# Side-chain preferences of a minibinder against a Clostridium phage head-tail adapter protein

The target was a phage head-tail adapter protein from Clostridium. Its binding site combined a helix near the N-terminus, the face of several strands, a short charged helix and neighbouring loops.

Target sequence: MNMILESFKKDLITYTIADGYFDREKGEYIKSEKKEITFKGAILPLSEKDLKYLEEGSYSLDDVKLYTNISLQNNSYVTDIVEKKHYKIYGVREYNIIDSTFKRYYMKRVEKIND

Starting sequence of the 92-residue helical minibinder: SQEEEEEEERLLFEAFEIAEKYEGDEDKQLKAAAEFLKSQGVSPEEIFYYLVFLVELFDFVYEGSFDLSSLPSSPEFRQYFEEKAAKYKAKQ

Structure prediction before any mutation:
Amino acid sequence: MNMILESFKKDLITYTIADGYFDREKGEYIKSEKKEITFKGAILPLSEKDLKYLEEGSYSLDDVKLYTNISLQNNSYVTDIVEKKHYKIYGVREYNIIDSTFKRYYMKRVEKIND
Amino acid sequence: SQEEEEEEERLLFEAFEIAEKYEGDEDKQLKAAAEFLKSQGVSPEEIFYYLVFLVELFDFVYEGSFDLSSLPSSPEFRQYFEEKAAKYKAKQ
């Protein structure tokens, strides 16, 4: 077990909207629906370096950063499954590294996801 | 296990020392660290998490903004990076 690495890993959920479509096998239209997508990432508190890049007056003690290699849209929601905490993305920084895209998202804590 | 923790710390020590050669260019630092980790047989998924930790170590050493005491680490590991941060601060 990688003890240092395990301290960062979290099982997370993000949300998308599945477009409606016509199901030829059933002969009926299937409505748009909100979908949950599970993914892994690391959530960490903001550092002083992060505060330098954020707009003055937008900082909150509950804000965090998320490291992940999947693409997330601005204003998307992320849920920490274990802690039952919800976040909304408001910023992104990307790094181009050898075999993958390494991404940092900035998120604020919210009481519930949209809707 | 303790042996796995020691190996993780060794890899982080060596990756950080390699990255120091490219101070001022974080993309090159992370690229060089990733190449080293790959050479050591580390999987791409694990390399990602090593790089996350390395970015936070850079913030600690160069900015003083990360708290190492919250992580499971040996006293030698913490002392090494605390000394690095102190030396960097003294140069500024």
């Amino acid at each position: 077990m990688n003890m240092i690495l395990e301290s960062f890993k979290k099982d997370l959920i993000t949300y998308t909207i599945a477009d409606g479509y016509f199901d030829r096998e059933k002969g009926e239209y299937i409505k748009s629906e909100k979908k949950e997508i599970t993914f892994k990432g690391a959530i960490l508190p903001l550092s002083e370096k992060d505060l330098k890049y954020l707009e003055e007056g937008s900082y909150s003690l509950d804000d965090v950063k998320l490291y992940t290699n999947i693409s997330l849209q601005n204003n998307s929601y992320v849920t920490d499954i274990v802690e039952k905490k919800h976040y909304k993305i408001y910023g992104v920084r990307e790094y181009n590294i050898i075999d993958s895209t390494f991404k940092r998202y900035y998120m604020k804590r919210v009481e519930k996801i949209n809707d | 296990s303790q042996e796995e923790e020691e190996e993780e710390e060794r890899l982080l020590f060596e990756a950080f020392e390699i990255a120091e050669k490219y101070e001022g260019d974080e993309d090159k630092q992370l690229k060089a660290a990733a190449e080293f980790l790959k050479s050591q047989g580390v999987s791409p998924e694990e390399i990602f998490y090593y790089l996350v930790f390395l970015v936070e170590l850079f913030d600690f050493v160069y900015e003083g903004s990360f708290d190492l005491s919250s992580l499971p680490s040996s006293p030698e590991f913490r002392q090494y990076f605390e000394e690095k941060a102190a030396k960097y601060k003294a140069k500024q």

Binder helix 3 ran across the centre of the site, meeting target Ile4, Leu5, Phe8, Leu44, Tyr67 and Phe102. Helix 1 lay beside the target's N-terminus, and helix 2 reached the target loop carrying Tyr95 to Asp99.

All structures and effects on binding reported here were computed, and none was measured. Each trial was built on and compared with the working design, meaning the best variant up to that point.

## The centre of the site and its margins

In trial 1, V52L in helix 3 underperformed in silico and was dropped. Binder Val52 had rested against target Tyr67 and Phe102. Leucine kept these contacts and also reached target Phe8, so lost contacts did not explain the result. One inference was that the compact valine fitted better among the aromatic rings.

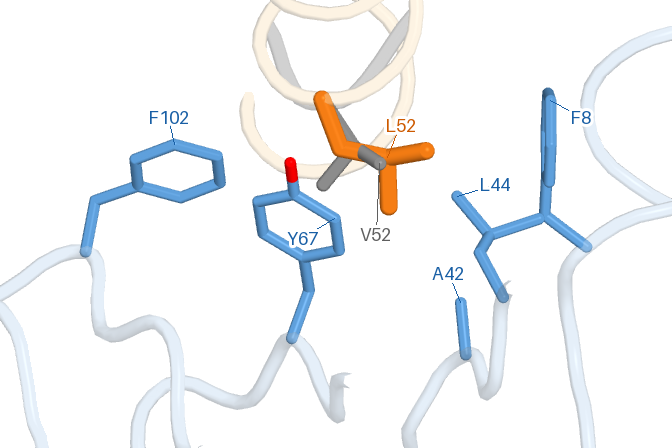
V52L beside target Phe8, Tyr67 and Phe102, with the old side chain in gray, the new one in orange and target residues in blue. In every panel, a dashed line is a polar contact in that particular model; the discussion ignores those that don't recur across predictions.

Trial 2, S1M, left the modelled interaction about as strong as before. Ser1, at the binder's tip, had only grazed target Met1, and the longer, hydrophobic methionine found no stable partner. Serine stayed.

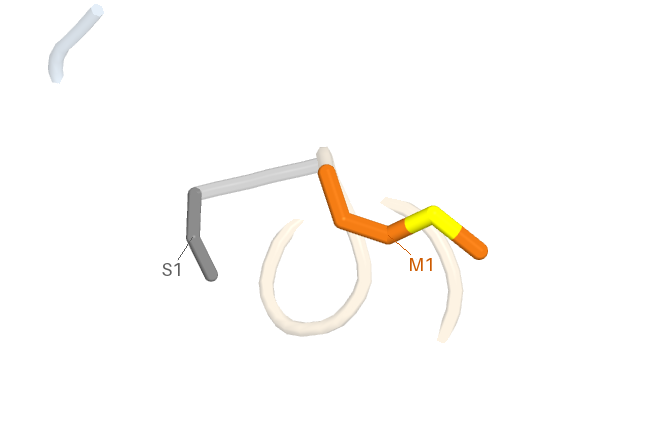
S1M, with the old binder laid onto the new pose and no target residue near enough to be drawn.

The E35Y/F48Q variant of trial 3 was about as likely to bind as the working design, by the model, and was not adopted. In helix 2, Tyr35 touched target Ile98 as glutamate had. In helix 3, Phe48 had covered target Tyr67, Thr68, Asn69 and Phe102, whereas glutamine hydrogen-bonded to the backbone of target Thr101. This bond, with a new one from the backbone of binder Pro44 to target Ser100, may have offset the lost aromatic packing.

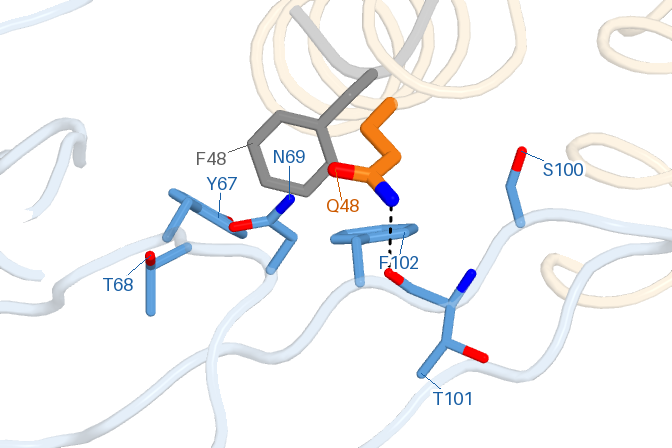
F48Q with target Tyr67, Thr68, Asn69, Thr101 and Phe102.

In trial 4, E4Y in helix 1 made no appreciable difference in silico and was set aside. Binder Glu4 had leaned on target Met1, and tyrosine leaned on Met3 instead, apparently an even exchange between methionines.

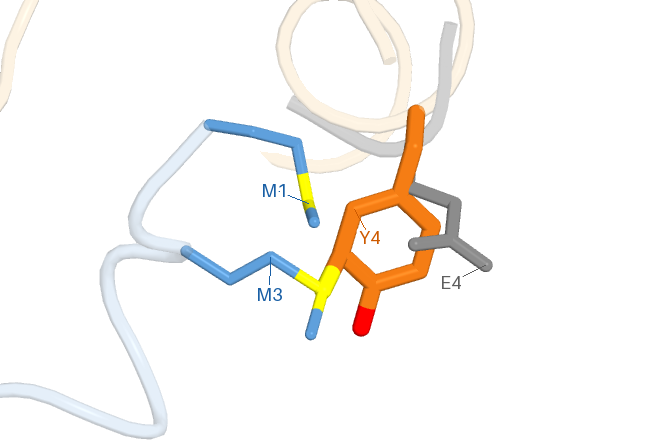
E4Y near target Met1 and Met3.

With E8D/V52D in trial 5, the modelled interaction became far weaker, and the pair was rejected. Binder Glu8 had hydrogen-bonded to the backbone of target Ile4, and Val52 had sat against target Tyr67 and Phe102. The variant could not be placed reliably on the target, so its contacts were unknown. Burying a carboxylate among aromatic rings is costly, which made Asp52 a plausible cause, although the shorter side chain at position 8 could have contributed.

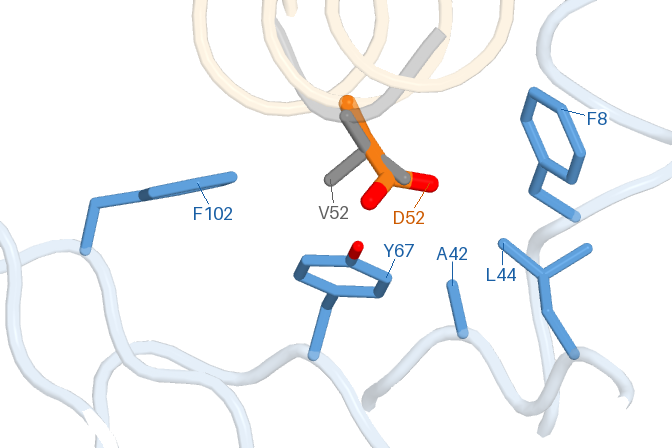
V52D, laid onto the earlier design's pose, among target Phe8, Tyr67 and Phe102.

Trial 6, E9F in helix 1, roughly matched the working design in silico and was not kept. Phenylalanine lay against target Ile4, as glutamate had, and binder Phe66 gained contact with target Leu44. The added hydrophobic surface brought no predicted benefit.

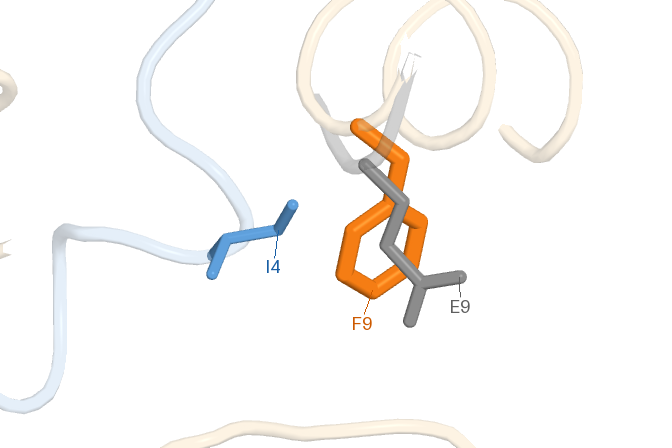
E9F next to target Ile4.

E4H, in trial 7, left the binder about as likely to bind, by the model, and glutamate was retained. Histidine gave up the contact with target Met1 and formed no lasting replacement. Together with E4Y, this suggested that binder position 4 contributed little.

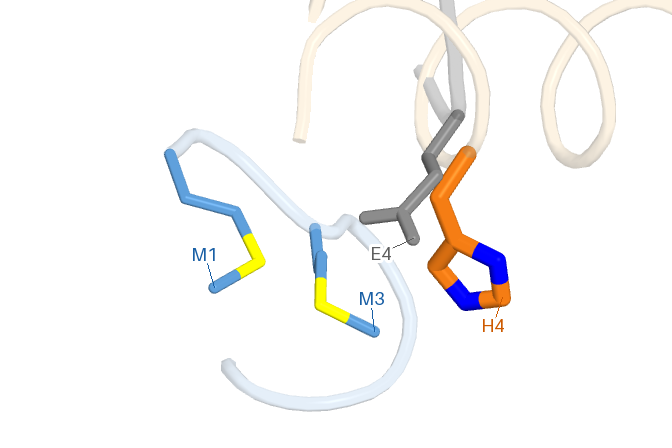
E4H with target Met1 and Met3.

In trial 8, the modelled interaction held steady with L51V, which was not carried forward. Both leucine and valine reached target Phe102 from helix 3, so the smaller side chain appeared sufficient for that contact.

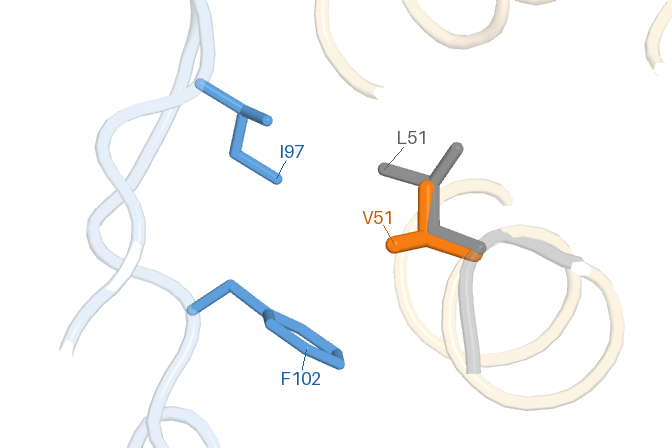
L51V beside target Ile97 and Phe102.

## Helices 1 and 3 against the target's first helix and strands

Trial 9, E46T, performed on a par with the working design in silico and was left out. Either side chain at this helix 3 position only brushed target Leu5. New contacts elsewhere, including a hydrogen bond from binder Glu8 to the backbone of target Leu5, did not shift the outcome.

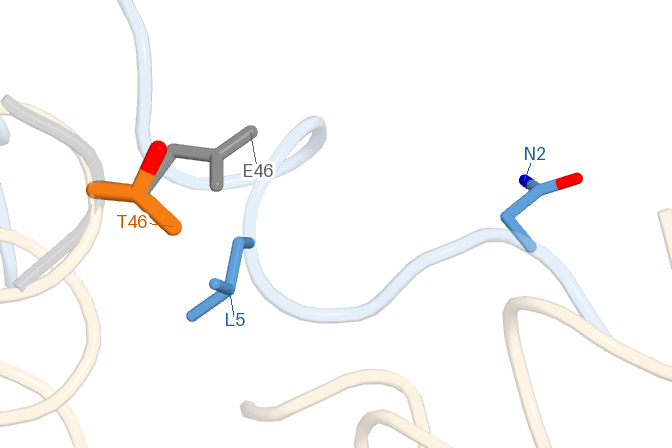
E46T near target Asn2 and Leu5.

E5D/E56R made the binder less likely to bind, by the model, in trial 10, and was discarded. Binder position 5 remained at the fringe of the target's N-terminus. Binder Glu56 had touched target Leu44, formed a salt bridge with Lys65 and hydrogen-bonded to Tyr67. Arginine lay against target Phe8 and Leu44 without those polar links, and the salt bridge between binder Asp59 and target Lys49 also disappeared. A long, positive side chain near target Lys65 was a likely liability, though its effect was not isolated.

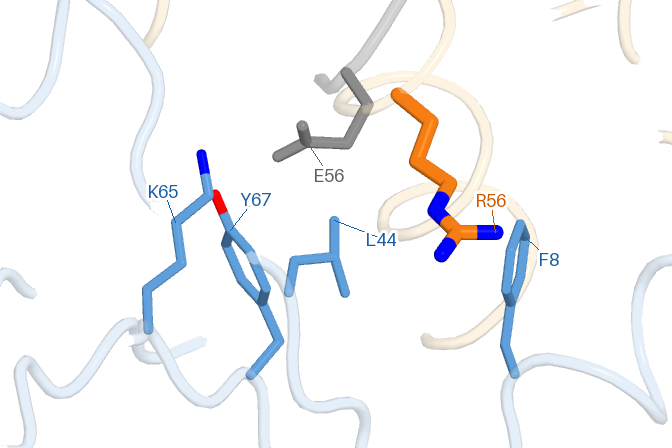
E56R among target Phe8, Leu44, Lys65 and Tyr67.

In trial 11, E8H left the modelled interaction essentially unchanged. Histidine traded the hydrogen bond to the backbone of target Ile4 for packing and hydrogen bonding with target Asn2, while binder Glu45 gained a salt bridge to target Lys9. The arrangements seemed equivalent, and the starting sequence remained the working design.

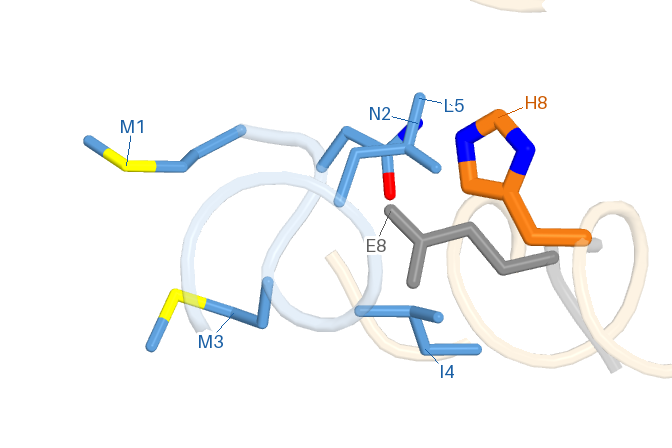
E8H alongside target Met1 through Leu5.

F53L, in trial 12, outperformed the starting sequence in silico and became the working design. In helix 3, Phe53 had contacted target Ile4 and Phe8, and leucine added Leu5. Binder Glu8 also gained packing against target Leu5 and a hydrogen bond to its backbone, and binder Glu4 reached target Met3. The smaller aliphatic side chain may have let the target's first helix settle more snugly against the binder.

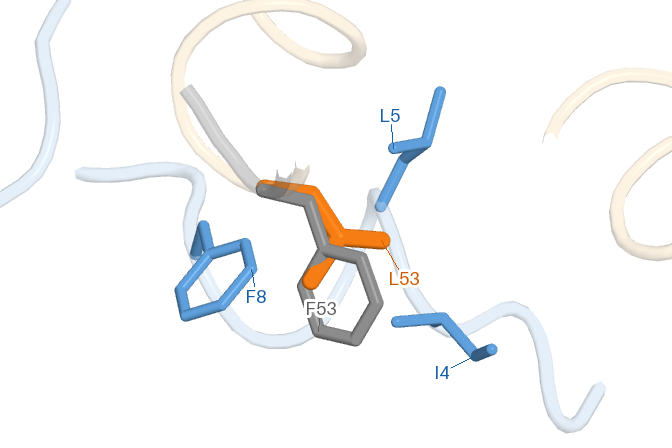
F53L against target Ile4, Leu5 and Phe8.

## Helix 3 and the flanking contacts

In trial 13, E26W/Y49M underperformed by a large margin in silico and was rejected. In helix 2, Glu26 had formed a salt bridge with target Lys49 and touched Tyr95, whereas tryptophan merely rested on Lys49. In helix 3, Tyr49 had spanned target Leu5, Phe8, Lys9 and Gly41 and hydrogen-bonded to the Gly41 backbone; methionine retained only Leu5. Helix 1 also lost hydrogen bonds to the target backbone. Removing the charge pair, the broad ring or both could have accounted for the decline.

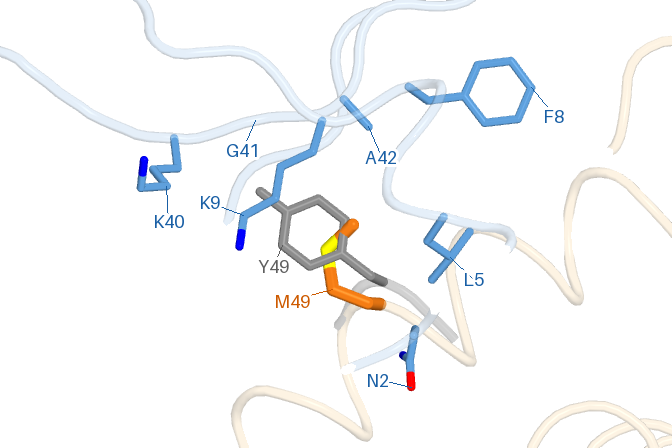
Y49M with target Leu5, Phe8, Lys9 and Gly41.

The modelled interaction weakened with Y49F/V52I in trial 14, and neither mutation was kept. Lacking the hydroxyl, binder Phe49 lost the hydrogen bond to target Gly41 and touched only Lys9. Binder Ile52 added target Phe8 and Ala42 to its contacts with Tyr67 and Phe102. Reduced coverage at position 49 and extra bulk at position 52, as in V52L, were both possible causes.

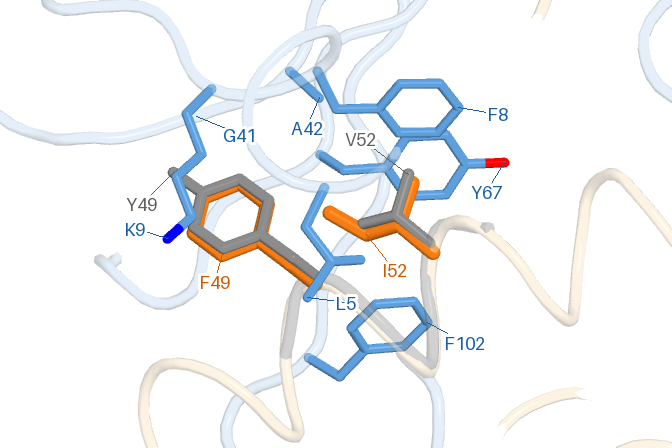
Y49F/V52I with target Phe8, Lys9, Gly41, Ala42, Tyr67 and Phe102.

Trial 15, L53F/P72S, gave a variant less likely to bind, by the model, so Leu53 and Pro72 stayed. The restored phenylalanine touched the same target residues as leucine. Pro72, in a binder loop, had lain against target Asn2, Ile4 and Ser7, but serine scarcely reached Ile4. Binder Glu5, Glu8 and Tyr49 also lost hydrogen bonds to the target backbone. The result agreed with the earlier preference for leucine, leaving the separate cost of serine uncertain.

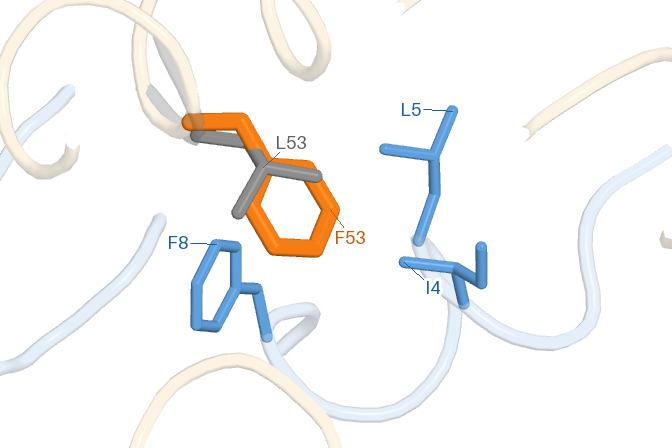
L53F beside target Ile4, Leu5 and Phe8.

In trial 16, E56A performed about the same as the working design in silico and was not adopted. Alanine gave up the salt bridge to target Lys65 and the hydrogen bond to Tyr67, sitting against target Phe8 and Leu44. Those polar links therefore seemed to offer little net benefit, perhaps because they barely repaid the cost of removing water from glutamate.

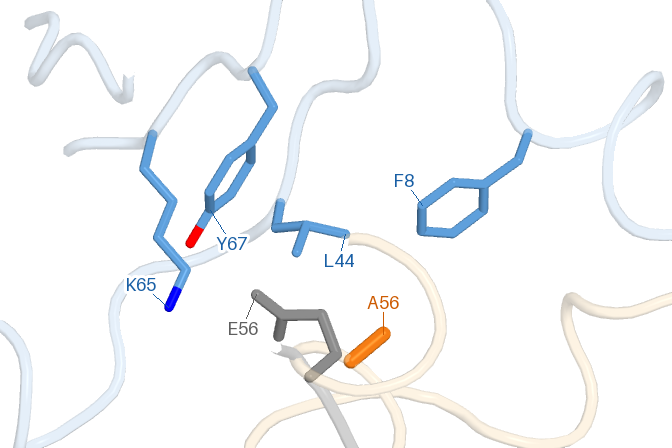
E56A among target Phe8, Leu44, Lys65 and Tyr67.

Y49W strengthened the modelled interaction in trial 17 and joined F53L in the working design. Tryptophan kept tyrosine's contacts with target Leu5, Lys9 and Gly41 and extended to Lys40, while losing Phe8 and the hydrogen bond to Gly41. That bond was thus dispensable with this larger ring. The broad indole probably suited the surface formed by the glycine and the aliphatic parts of the lysines.

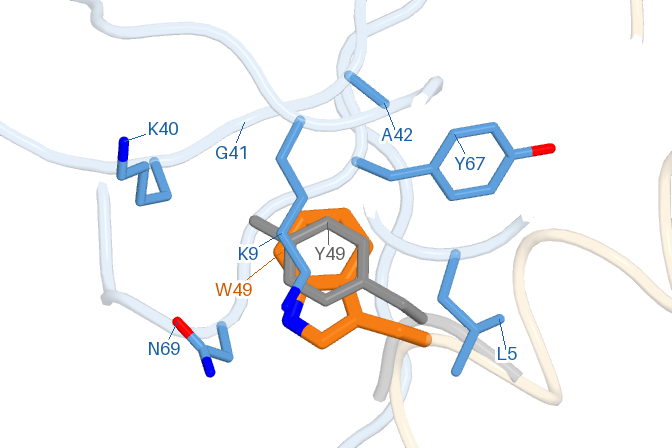
Y49W with target Leu5, Lys9, Lys40 and Gly41.

In trial 18, L51K/E56A outperformed the working design in silico, and both mutations were kept. Binder Leu51 had touched target Ile97 and Phe102; lysine preserved the Phe102 contact and formed a salt bridge with target Asp99. Binder Ala56 again exchanged polar links for packing against target Phe8 and Leu44, and binder Val55 regained contact with target Tyr67. Because E56A alone had been neutral, the new charge pair was the likelier source of the gain. That comparison preceded Y49W, however, and L51K was never tested alone.

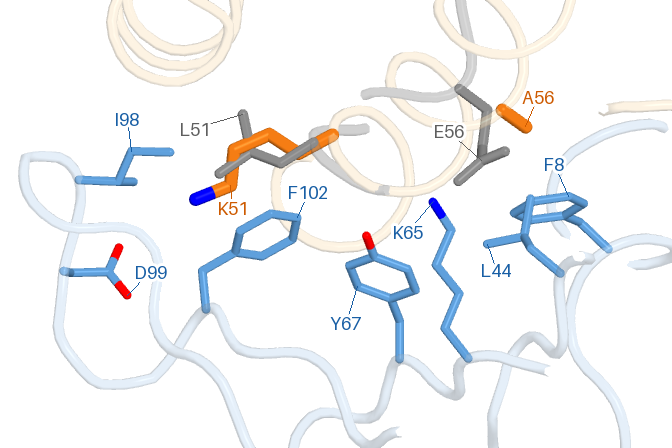
L51K/E56A with target Phe8, Leu44, Lys65, Tyr67, Asp99 and Phe102.

## The whole interface

The best design carried Y49W/L51K/F53L/E56A, all in helix 3. It far outperformed the starting design in silico, and its interface was predicted with confidence.

Final sequence: SQEEEEEEERLLFEAFEIAEKYEGDEDKQLKAAAEFLKSQGVSPEEIFWYKVLLVALFDFVYEGSFDLSSLPSSPEFRQYFEEKAAKYKAKQ

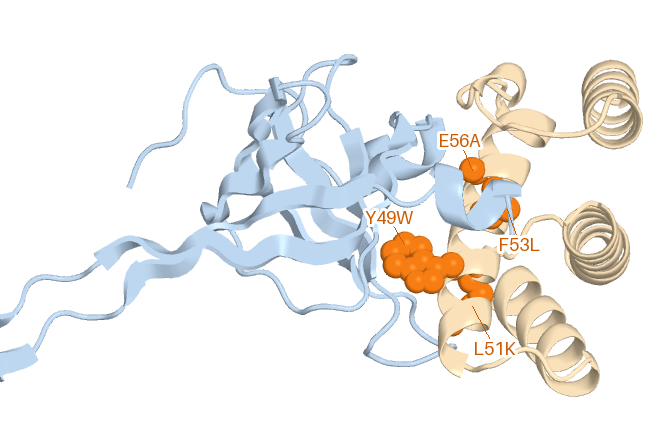
The final complex, with the target in pale blue, the binder in pale orange and the side chains of Y49W/L51K/F53L/E56A as orange spheres.

The predictions favored a largely hydrophobic face on binder helix 3, with side chains sized to their positions. They preferred a broad tryptophan at 49 against target Lys9, Lys40 and Gly41, a compact valine at 52 among target Phe8, Tyr67 and Phe102, and leucine at 53 against target Ile4 and Phe8. Lysine at 51, able to lie along target Phe102 and pair with Asp99, was favored in combination with a small alanine at 56 beside target Phe8 and Leu44.

The predictions argued against leucine at 52 and phenylalanine at 53. On the less certain evidence of paired mutations, they also disfavored aspartate or isoleucine at 52, arginine at 56, methionine or phenylalanine at 49, and possibly the loss of binder Glu26 or Pro72. Single mutations at binder positions 1, 4, 8, 9 and 46 had little computed effect, and added contacts alone were a poor guide to predicted binding.